The binder, a nanobody, covered a patch of helices and loops on the PIN domain nuclease of a Microbacterium toxin-antitoxin system. This surface mixed hydrophobic side chains with acidic and basic ones and with exposed stretches of backbone. Every structure and binding effect described here was predicted by computation, not measured.

Target sequence: MTSFLLDTHVWLWMLDDNPRLRGRIRAIVQDESSDLHLSAASLWEISIKMHQGRLRLAGSTEEHLRDRLRVTRVSAVPIDASDAFAAGALPHHHADPFDRMIVTHARALKVPLLTADPRLAAYDVETVMD

Starting nanobody: EVQLVESGGGLVQPGGSLRLSCVGSGRFSRYTIAGWYRQAPGQEPEFLARIVLNRYTEYADSVKGRFTISRDLAKSTVYLQMDYLKPEDTAVYYCNALSLLYGDTAWGQGTQVTVSS

Residues are numbered sequentially along each chain, not by an antibody scheme. At the start, the binder's CDR1 loop lay against target Asp16 and Asp17. CDR2 covered target Met14, the stretch from Gln30 to Leu36, and Val71 to Arg73, while CDR3 met Leu15, Asp16, Arg68 and Val71. In each round, a script made substitutions in the template, meaning the best binder design up to then.

## Round 1: positions 55, 56 and 100

Arg55Thr, Tyr56Asn and Leu100Val were made together. Arg55 had hydrogen-bonded to the backbone of target Ser34 and Thr72, Tyr56 to that of Val71, and Leu100 had rested against Leu15, Arg68 and Val71. Judged against the template, the set conferred diminished predicted binding and was dropped. The variant could not be placed reliably on the target. Each new side chain was shorter and may have fallen short of its partners.

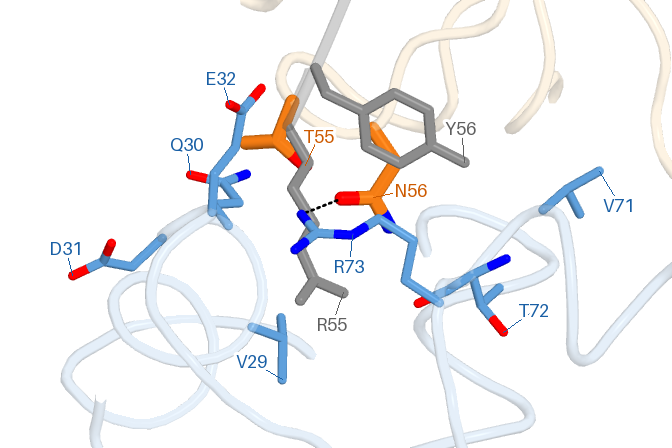
Arg55Thr and Tyr56Asn are shown near target Gln30, Glu32, Val71 and Arg73, with old side chains gray, new ones orange and target residues blue. Each close-up shows one of several predicted models, with close polar atoms joined by dashes; only those that persist from model to model count as bonds in the text.

## Round 2: position 52

Val52Leu lengthened a CDR2 side chain that had only grazed target Val71. Following this substitution, the modelled complex showed impaired binding, so valine stayed. No dependable binding geometry emerged, possibly because the site had little room for a longer side chain.

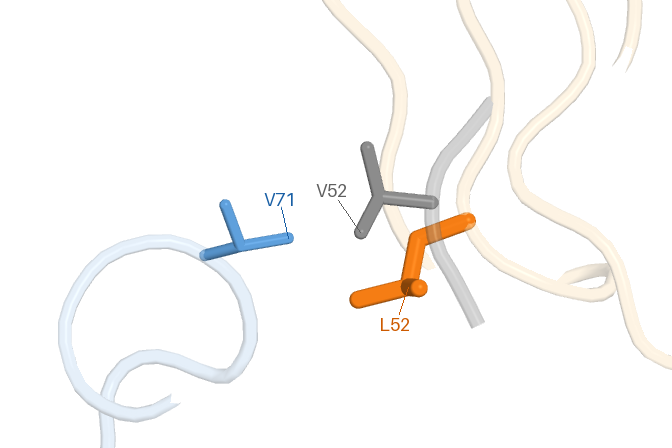
Val52Leu is laid onto the template's pose beside target Val71.

## Round 3: position 32

Thr32Ser removed a methyl group from a CDR1 residue that had leaned on target Asp16 and Asp17. Predicted binding under this substitution was improved, and Ser32 entered the template. The serine hydrogen-bonded to the backbone of target Leu15. Elsewhere, binder Arg55 gained a hydrogen bond to the backbone of target Asp31, and binder Leu100 a backbone-to-backbone bond with Leu15. Losing the methyl probably let the loop settle closer to the target's main chain.

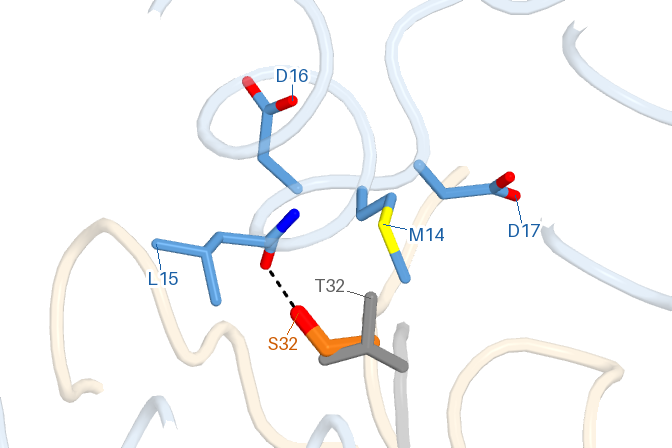
Thr32Ser is shown with target Met14, Leu15, Asp16 and Asp17.

## Round 4: positions 56, 101 and 102

This round combined Tyr56Leu, Leu101Tyr and Tyr102Ile. Tyr56 had lain against target Glu32 and Arg73 while bonding to Val71. In CDR3, Leu101 had contacted target Leu15, Asp16 and Leu55, and Tyr102 had brushed Asp16 and Arg56. Relative to the template, the trio conferred greatly diminished predicted binding and was discarded. No trustworthy complex was obtained. Loss of the tyrosine hydroxyl at 56 or added bulk at 101 could have contributed.

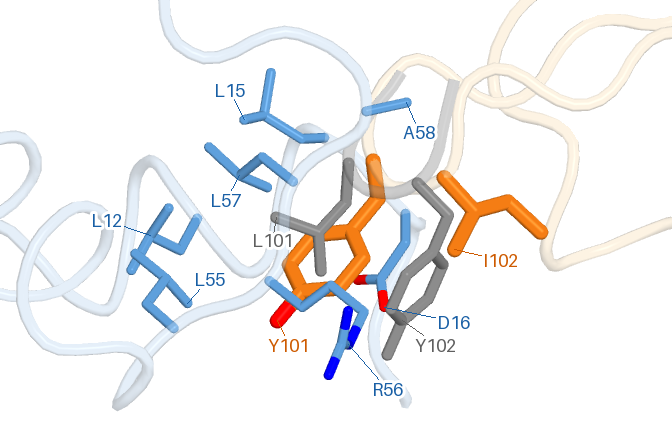
Leu101Tyr and Tyr102Ile are shown near target Leu15, Asp16, Leu55 and Arg56.

## Round 5: positions 32 and 56

Ser32Ala and Tyr56Arg replaced residues that had hydrogen-bonded to the target backbone, at Leu15 and Val71 respectively. Following these substitutions, the complex showed severely impaired computed binding, and the template stood. The new contacts were uncertain. Both changes removed a hydroxyl, and the arginine brought positive charge near target Arg73, so either could have been responsible.

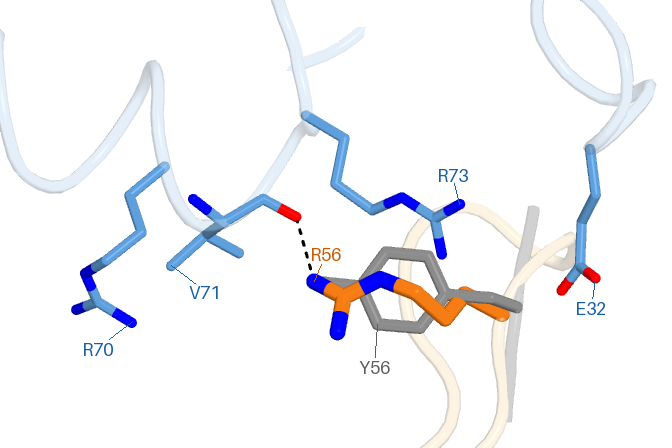
Tyr56Arg is shown with target Glu32, Arg70, Val71 and Arg73.

## Round 6: positions 31, 56 and 101

Tyr31Arg, Tyr56Arg and Leu101Arg put an arginine in each CDR. Tyr31 had lightly touched target Asp17, Tyr56 had engaged Glu32, Val71 and Arg73, and Leu101 had sat against Leu15, Asp16 and Leu55. Binding under these substitutions was predicted to be impaired, and none was kept. The binder had no well-defined placement. Charge may have been unwelcome beside the target's leucines or its Arg73.

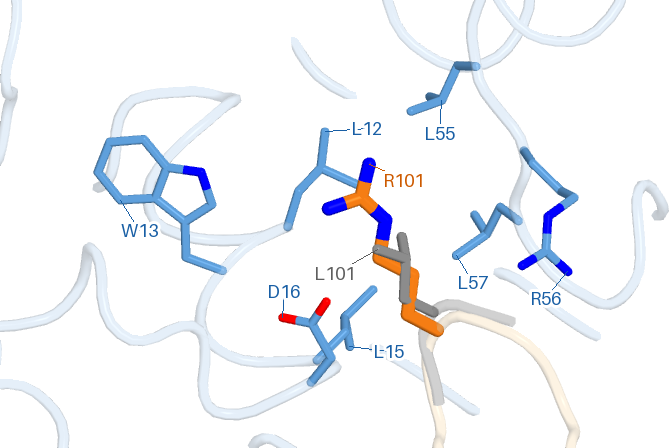
Leu101Arg is shown among target Leu12, Leu15, Asp16 and Leu55.

## Round 7: positions 56 and 103

Tyr56Ile replaced the ring lying on target Glu32 and Arg73, while Gly103Ser added a side chain where CDR3 had skimmed Arg68. Compared with the template, the pair conferred much weaker predicted binding and was set aside. No reliable contacts could be read. Isoleucine cannot hydrogen-bond through its side chain, and serine restricts a backbone more than glycine does, so either change might have disturbed the fit.

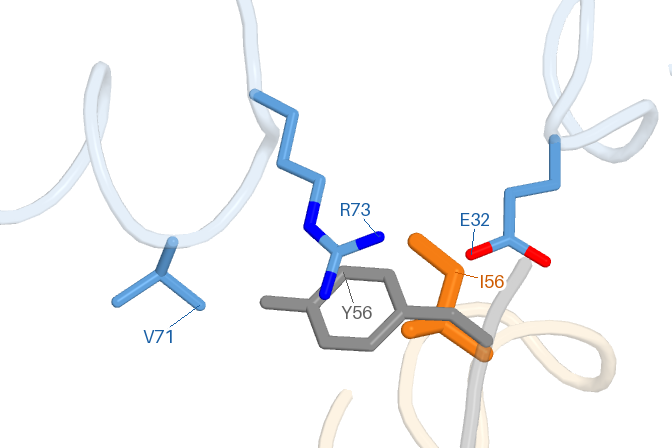
Tyr56Ile is overlaid on the template's pose near target Glu32, Val71 and Arg73.

## Round 8: position 99

Ser99Leu made a CDR3 residue hydrophobic where serine had been in marginal contact with target Leu15 and Asp16. Following this substitution, the modelled complex showed improved binding, and Leu99 was carried forward. The leucine touched the same residues just as lightly, so its own contacts did not explain the gain. The backbone of binder Tyr31 did acquire a hydrogen bond to target Asp17, which suggested an indirect effect on loop shape.

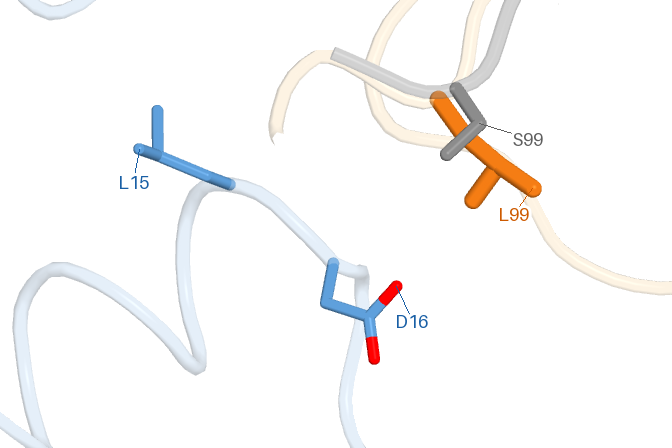
Ser99Leu is shown beside target Leu15 and Asp16.

## Round 9: positions 53 and 101

Leu53Lys came with Leu101Ile. Leu53, in CDR2, had nestled against target Met14 and Thr72. Leu101 had lain on Leu15 and Asp16, with its backbone bonded to Leu15 and His64. Predicted binding under the pair was strongly impaired, leaving the template as it was. The variant found no convincing position. Lysine may have put charge on a largely nonpolar spot, and isoleucine, which branches close to the backbone, may have strained the hydrogen bonds at 101.

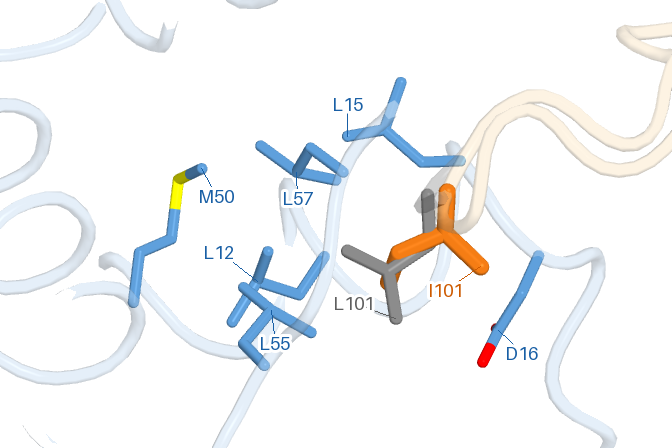
Leu101Ile is shown with target Leu12, Leu15, Asp16, Met50 and Leu55.

## Round 10: position 99

Leu99Arg placed a long, charged side chain where leucine had grazed target Leu15 and Asp16. Judged against the template, it conferred sharply diminished predicted binding, and leucine remained. The model gave no firm arrangement, despite the prospect of a salt bridge with Asp16. With leucine ahead of both serine and arginine, this position seemed to favor a nonpolar residue, perhaps to support the loops.

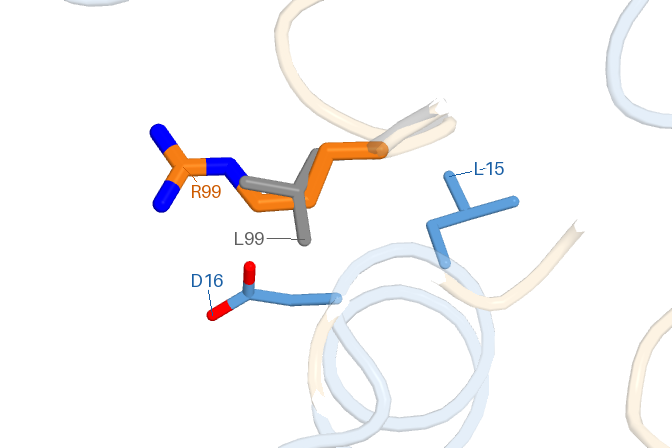
Leu99Arg is shown next to target Leu15 and Asp16.

## Round 11: position 101

Leu101Trp enlarged the residue that had contacted target Leu15 and Asp16 and bonded through its backbone to Leu15 and His64. Following this substitution, the complex showed greatly impaired predicted binding, and the change was not adopted. The tryptophan reached a hydrophobic cluster of target Leu12, Leu15, Ile46, Met50 and Leu55. However, the backbone hydrogen bonds at 101 disappeared, as did the bond from binder Tyr31 to target Asp17. Accommodating the ring probably displaced the binder's backbone, at a cost the added hydrophobic contact could not repay.

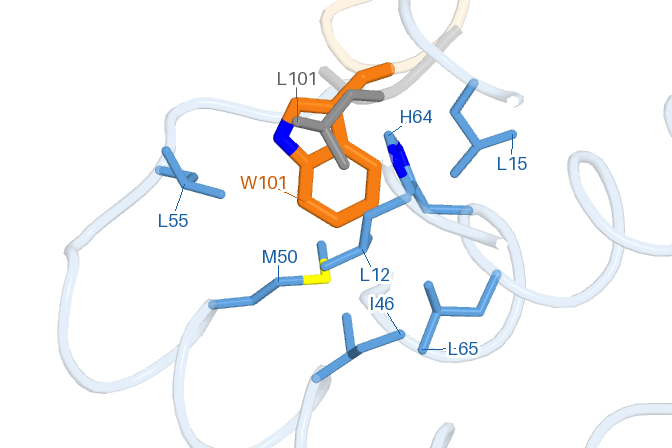
Leu101Trp is shown among target Leu12, Leu15, Ile46, Met50, Leu55 and His64.

## Round 12: positions 53, 56 and 99

Leu53Ala, Tyr56Arg and Leu99Asn were tried together. Leu53 had covered target Met14 and Thr72, Tyr56 had met Glu32, Val71 and Arg73, and Leu99 had just reached Leu15 and Asp16. Computed binding under this set was heavily impaired, so the template was retained. The structure was too uncertain to interpret. All three changes reduced hydrophobic character, a plausible cause, though their effects could not be separated.

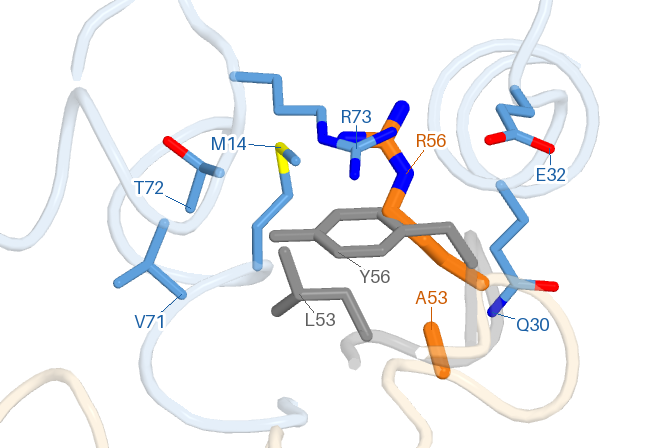
Tyr56Arg and Leu53Ala are laid onto the template's pose near target Met14, Glu32, Thr72 and Arg73.

## Round 13: positions 53 and 102

Leu53Val shortened the side chain on target Met14 and Thr72, and Tyr102Arg replaced a ring in faint contact with Met50, Leu57, His64 and Arg68. Against the template, the pair conferred improved predicted binding, and both were kept. Val53 held the same partners, while Arg102 lay against target Leu55. In CDR2, Val52 now pressed on target Val71, Asn54 hydrogen-bonded to Asp17, and Arg55 regained its starting bond to the Thr72 backbone. A smaller hydrophobic residue may have seated CDR2 more snugly, but neither substitution was tested alone.

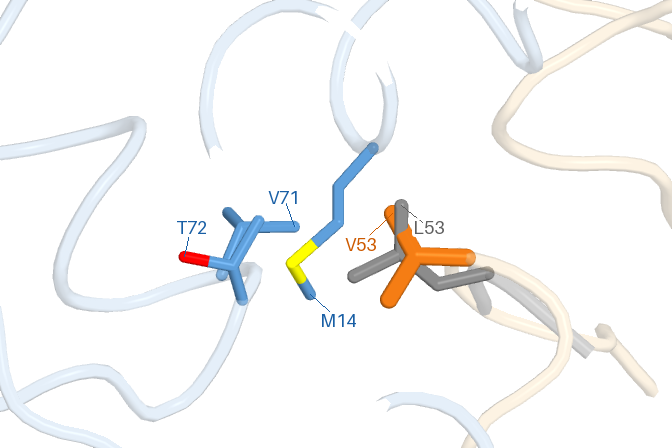
Leu53Val is shown with target Met14, Val71 and Thr72.

## Round 14: position 30

Arg30Ser removed a CDR1 arginine that had formed a salt bridge with target Asp17, bonded to its backbone and touched Pro19, although it also lay near the like charge of target Arg26. Predicted binding under this substitution was greatly impaired, and arginine stayed. No credible placement resulted. The hold on the acidic loop apparently mattered more than any relief from repulsion.

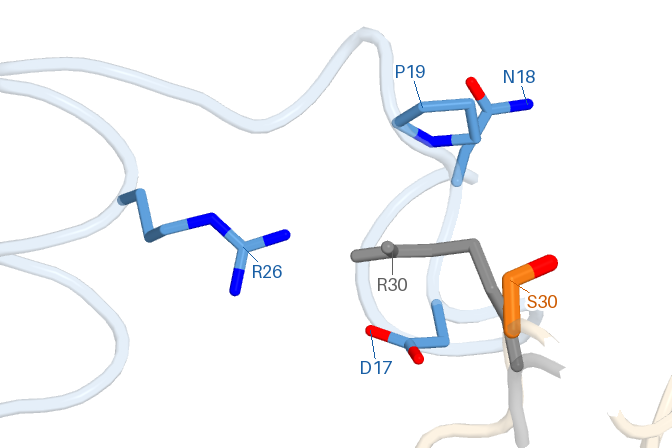
Arg30Ser is overlaid on the template's pose near target Asp17, Pro19 and Arg26.

## Round 15: position 32

Ser32Thr restored the starting residue where serine had bonded to the backbone of target Leu15. Judged against the template, the reversion conferred far weaker predicted binding and was rejected. Its contacts could not be assigned with confidence. The result agreed with round 3 and suggested that the extra methyl hindered close approach to the target.

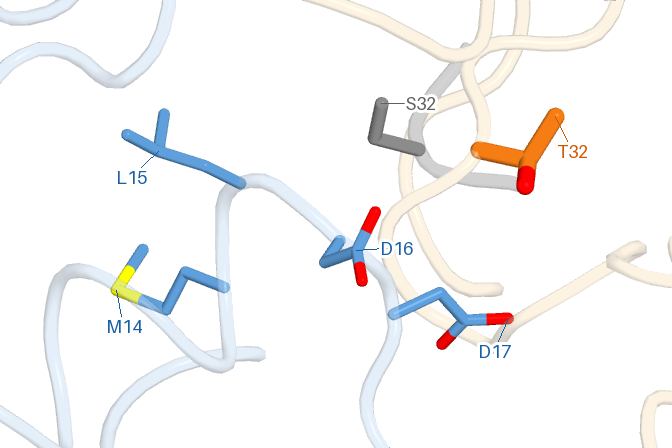
Ser32Thr is laid onto the template's pose beside target Met14 through Asp17.

## Round 16: positions 31, 33 and 105

Tyr31Phe, Ile33Leu and Thr105Glu were combined. Tyr31 had bonded through its backbone to target Asp17, Ile33 in CDR1 had brushed Val71, and Thr105 in CDR3 had made no lasting contact. Following these substitutions, the modelled complex showed improved binding, and all three joined the template. Phe31 kept the backbone bond, Leu33 still only brushed Val71, and Glu105 had no steady partner. The contacts did not account for the gain.

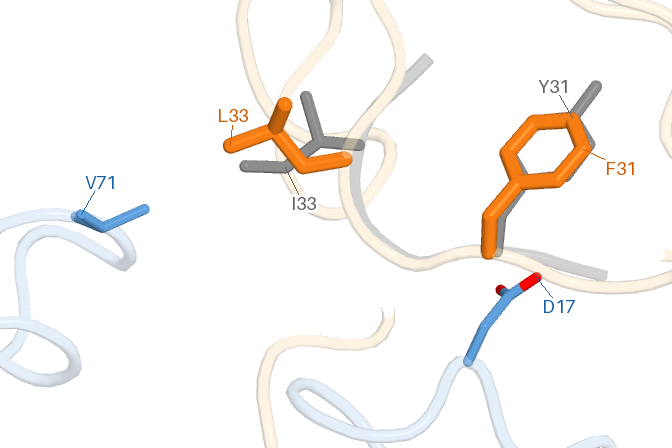
Tyr31Phe and Ile33Leu are shown with target Asp17 and Val71.

## Round 17: position 32

Ser32Arg replaced the serine that by now both rested on target Leu15 and bonded to its backbone. Binding under this substitution was predicted to be severely impaired, and serine was retained. The variant had no dependable pose. Although target aspartates lay nearby, a site that preferred serine to threonine was probably too tight for arginine.

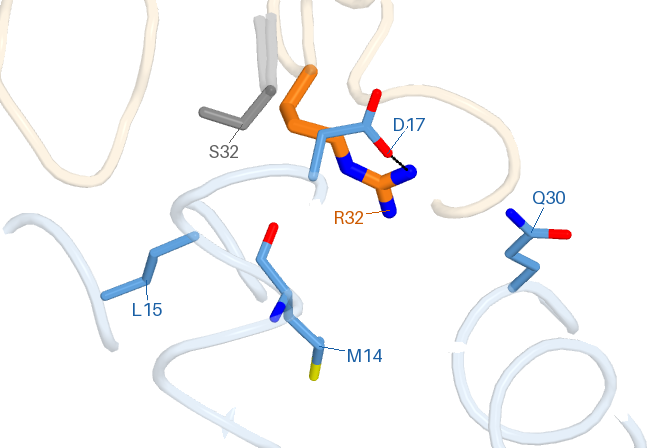
Ser32Arg is shown near target Met14, Leu15, Asp17 and Gln30.

## Round 18: positions 54, 55 and 101

Asn54Val, Arg55His and Leu101Met were made together. Asn54 had bonded to target Asp17 and touched Gln30, Arg55 had bonded to the backbone of Val29, Asp31, Ser34 and Thr72, and Leu101 had engaged Leu15, Asp16 and His64. Relative to the template, the set conferred greatly diminished predicted binding and was not kept. No clear complex emerged. Valine lacks asparagine's polar group and histidine lacks arginine's reach, so lost hydrogen bonds were a likely cause, though methionine may also have contributed.

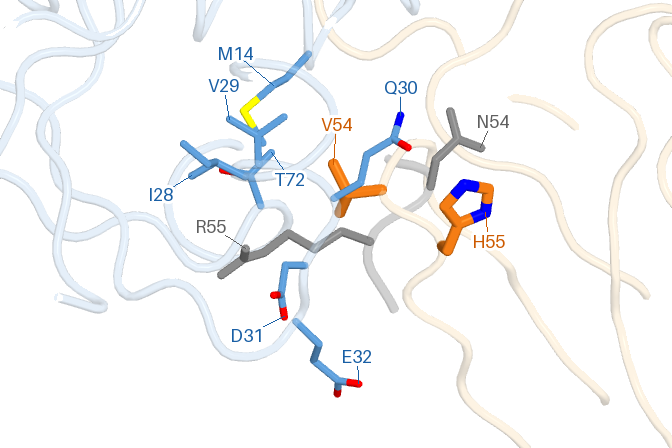
Arg55His and Asn54Val are overlaid on the template's pose near target Val29, Gln30, Asp31 and Thr72.

## The resulting design and what the target favored

The best design was the template from round 16, with predicted binding far better than at the start and a confidently modelled interface. It carried Tyr31Phe, Thr32Ser, Ile33Leu, Leu53Val, Ser99Leu, Tyr102Arg and Thr105Glu.

Final nanobody: EVQLVESGGGLVQPGGSLRLSCVGSGRFSRFSLAGWYRQAPGQEPEFLARIVVNRYTEYADSVKGRFTISRDLAKSTVYLQMDYLKPEDTAVYYCNALLLLRGDEAWGQGTQVTVSS

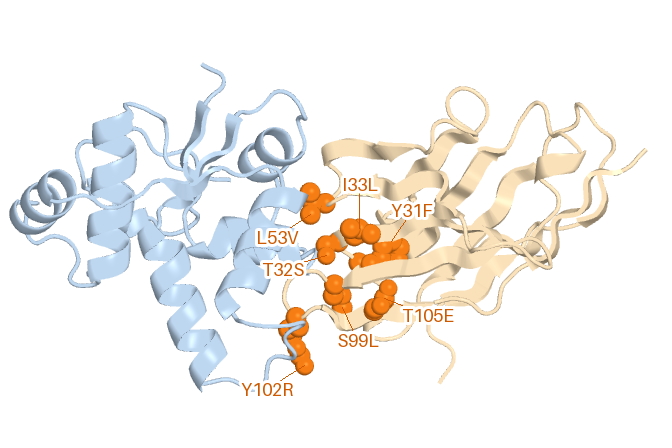
The whole final complex is shown with the target pale blue, the binder pale orange and the side chains that differ from the start as orange spheres.

The predictions favored a binder that hydrogen-bonded closely to the target's exposed backbone. Around target Leu15 to Asp17, that meant arginine at binder position 30 and a small serine at 32, both supported by single substitutions. Binder Leu100 and Leu101 paired their backbones with target Leu15, while binder Phe31, Asn54 and the framework residue Arg71 converged on target Asp17.

In CDR2, compact valines at 52 and 53 covered target Val71, Met14 and Thr72. Binder Arg55 and Tyr56 bonded to the target backbone, and Glu58 formed a salt bridge with target Arg73. Every variant that replaced Arg55 or Tyr56 fared worse, though always alongside other changes. In CDR3, leucine was preferred at 99 despite little direct contact.

The predictions argued against more bulk at 32, 52 or 101, against shortening Arg30 to serine, and against arginine at 32 or 99, even with acidic target residues nearby. They favored keeping the backbone hydrogen bonds over trading them for a larger hydrophobic contact.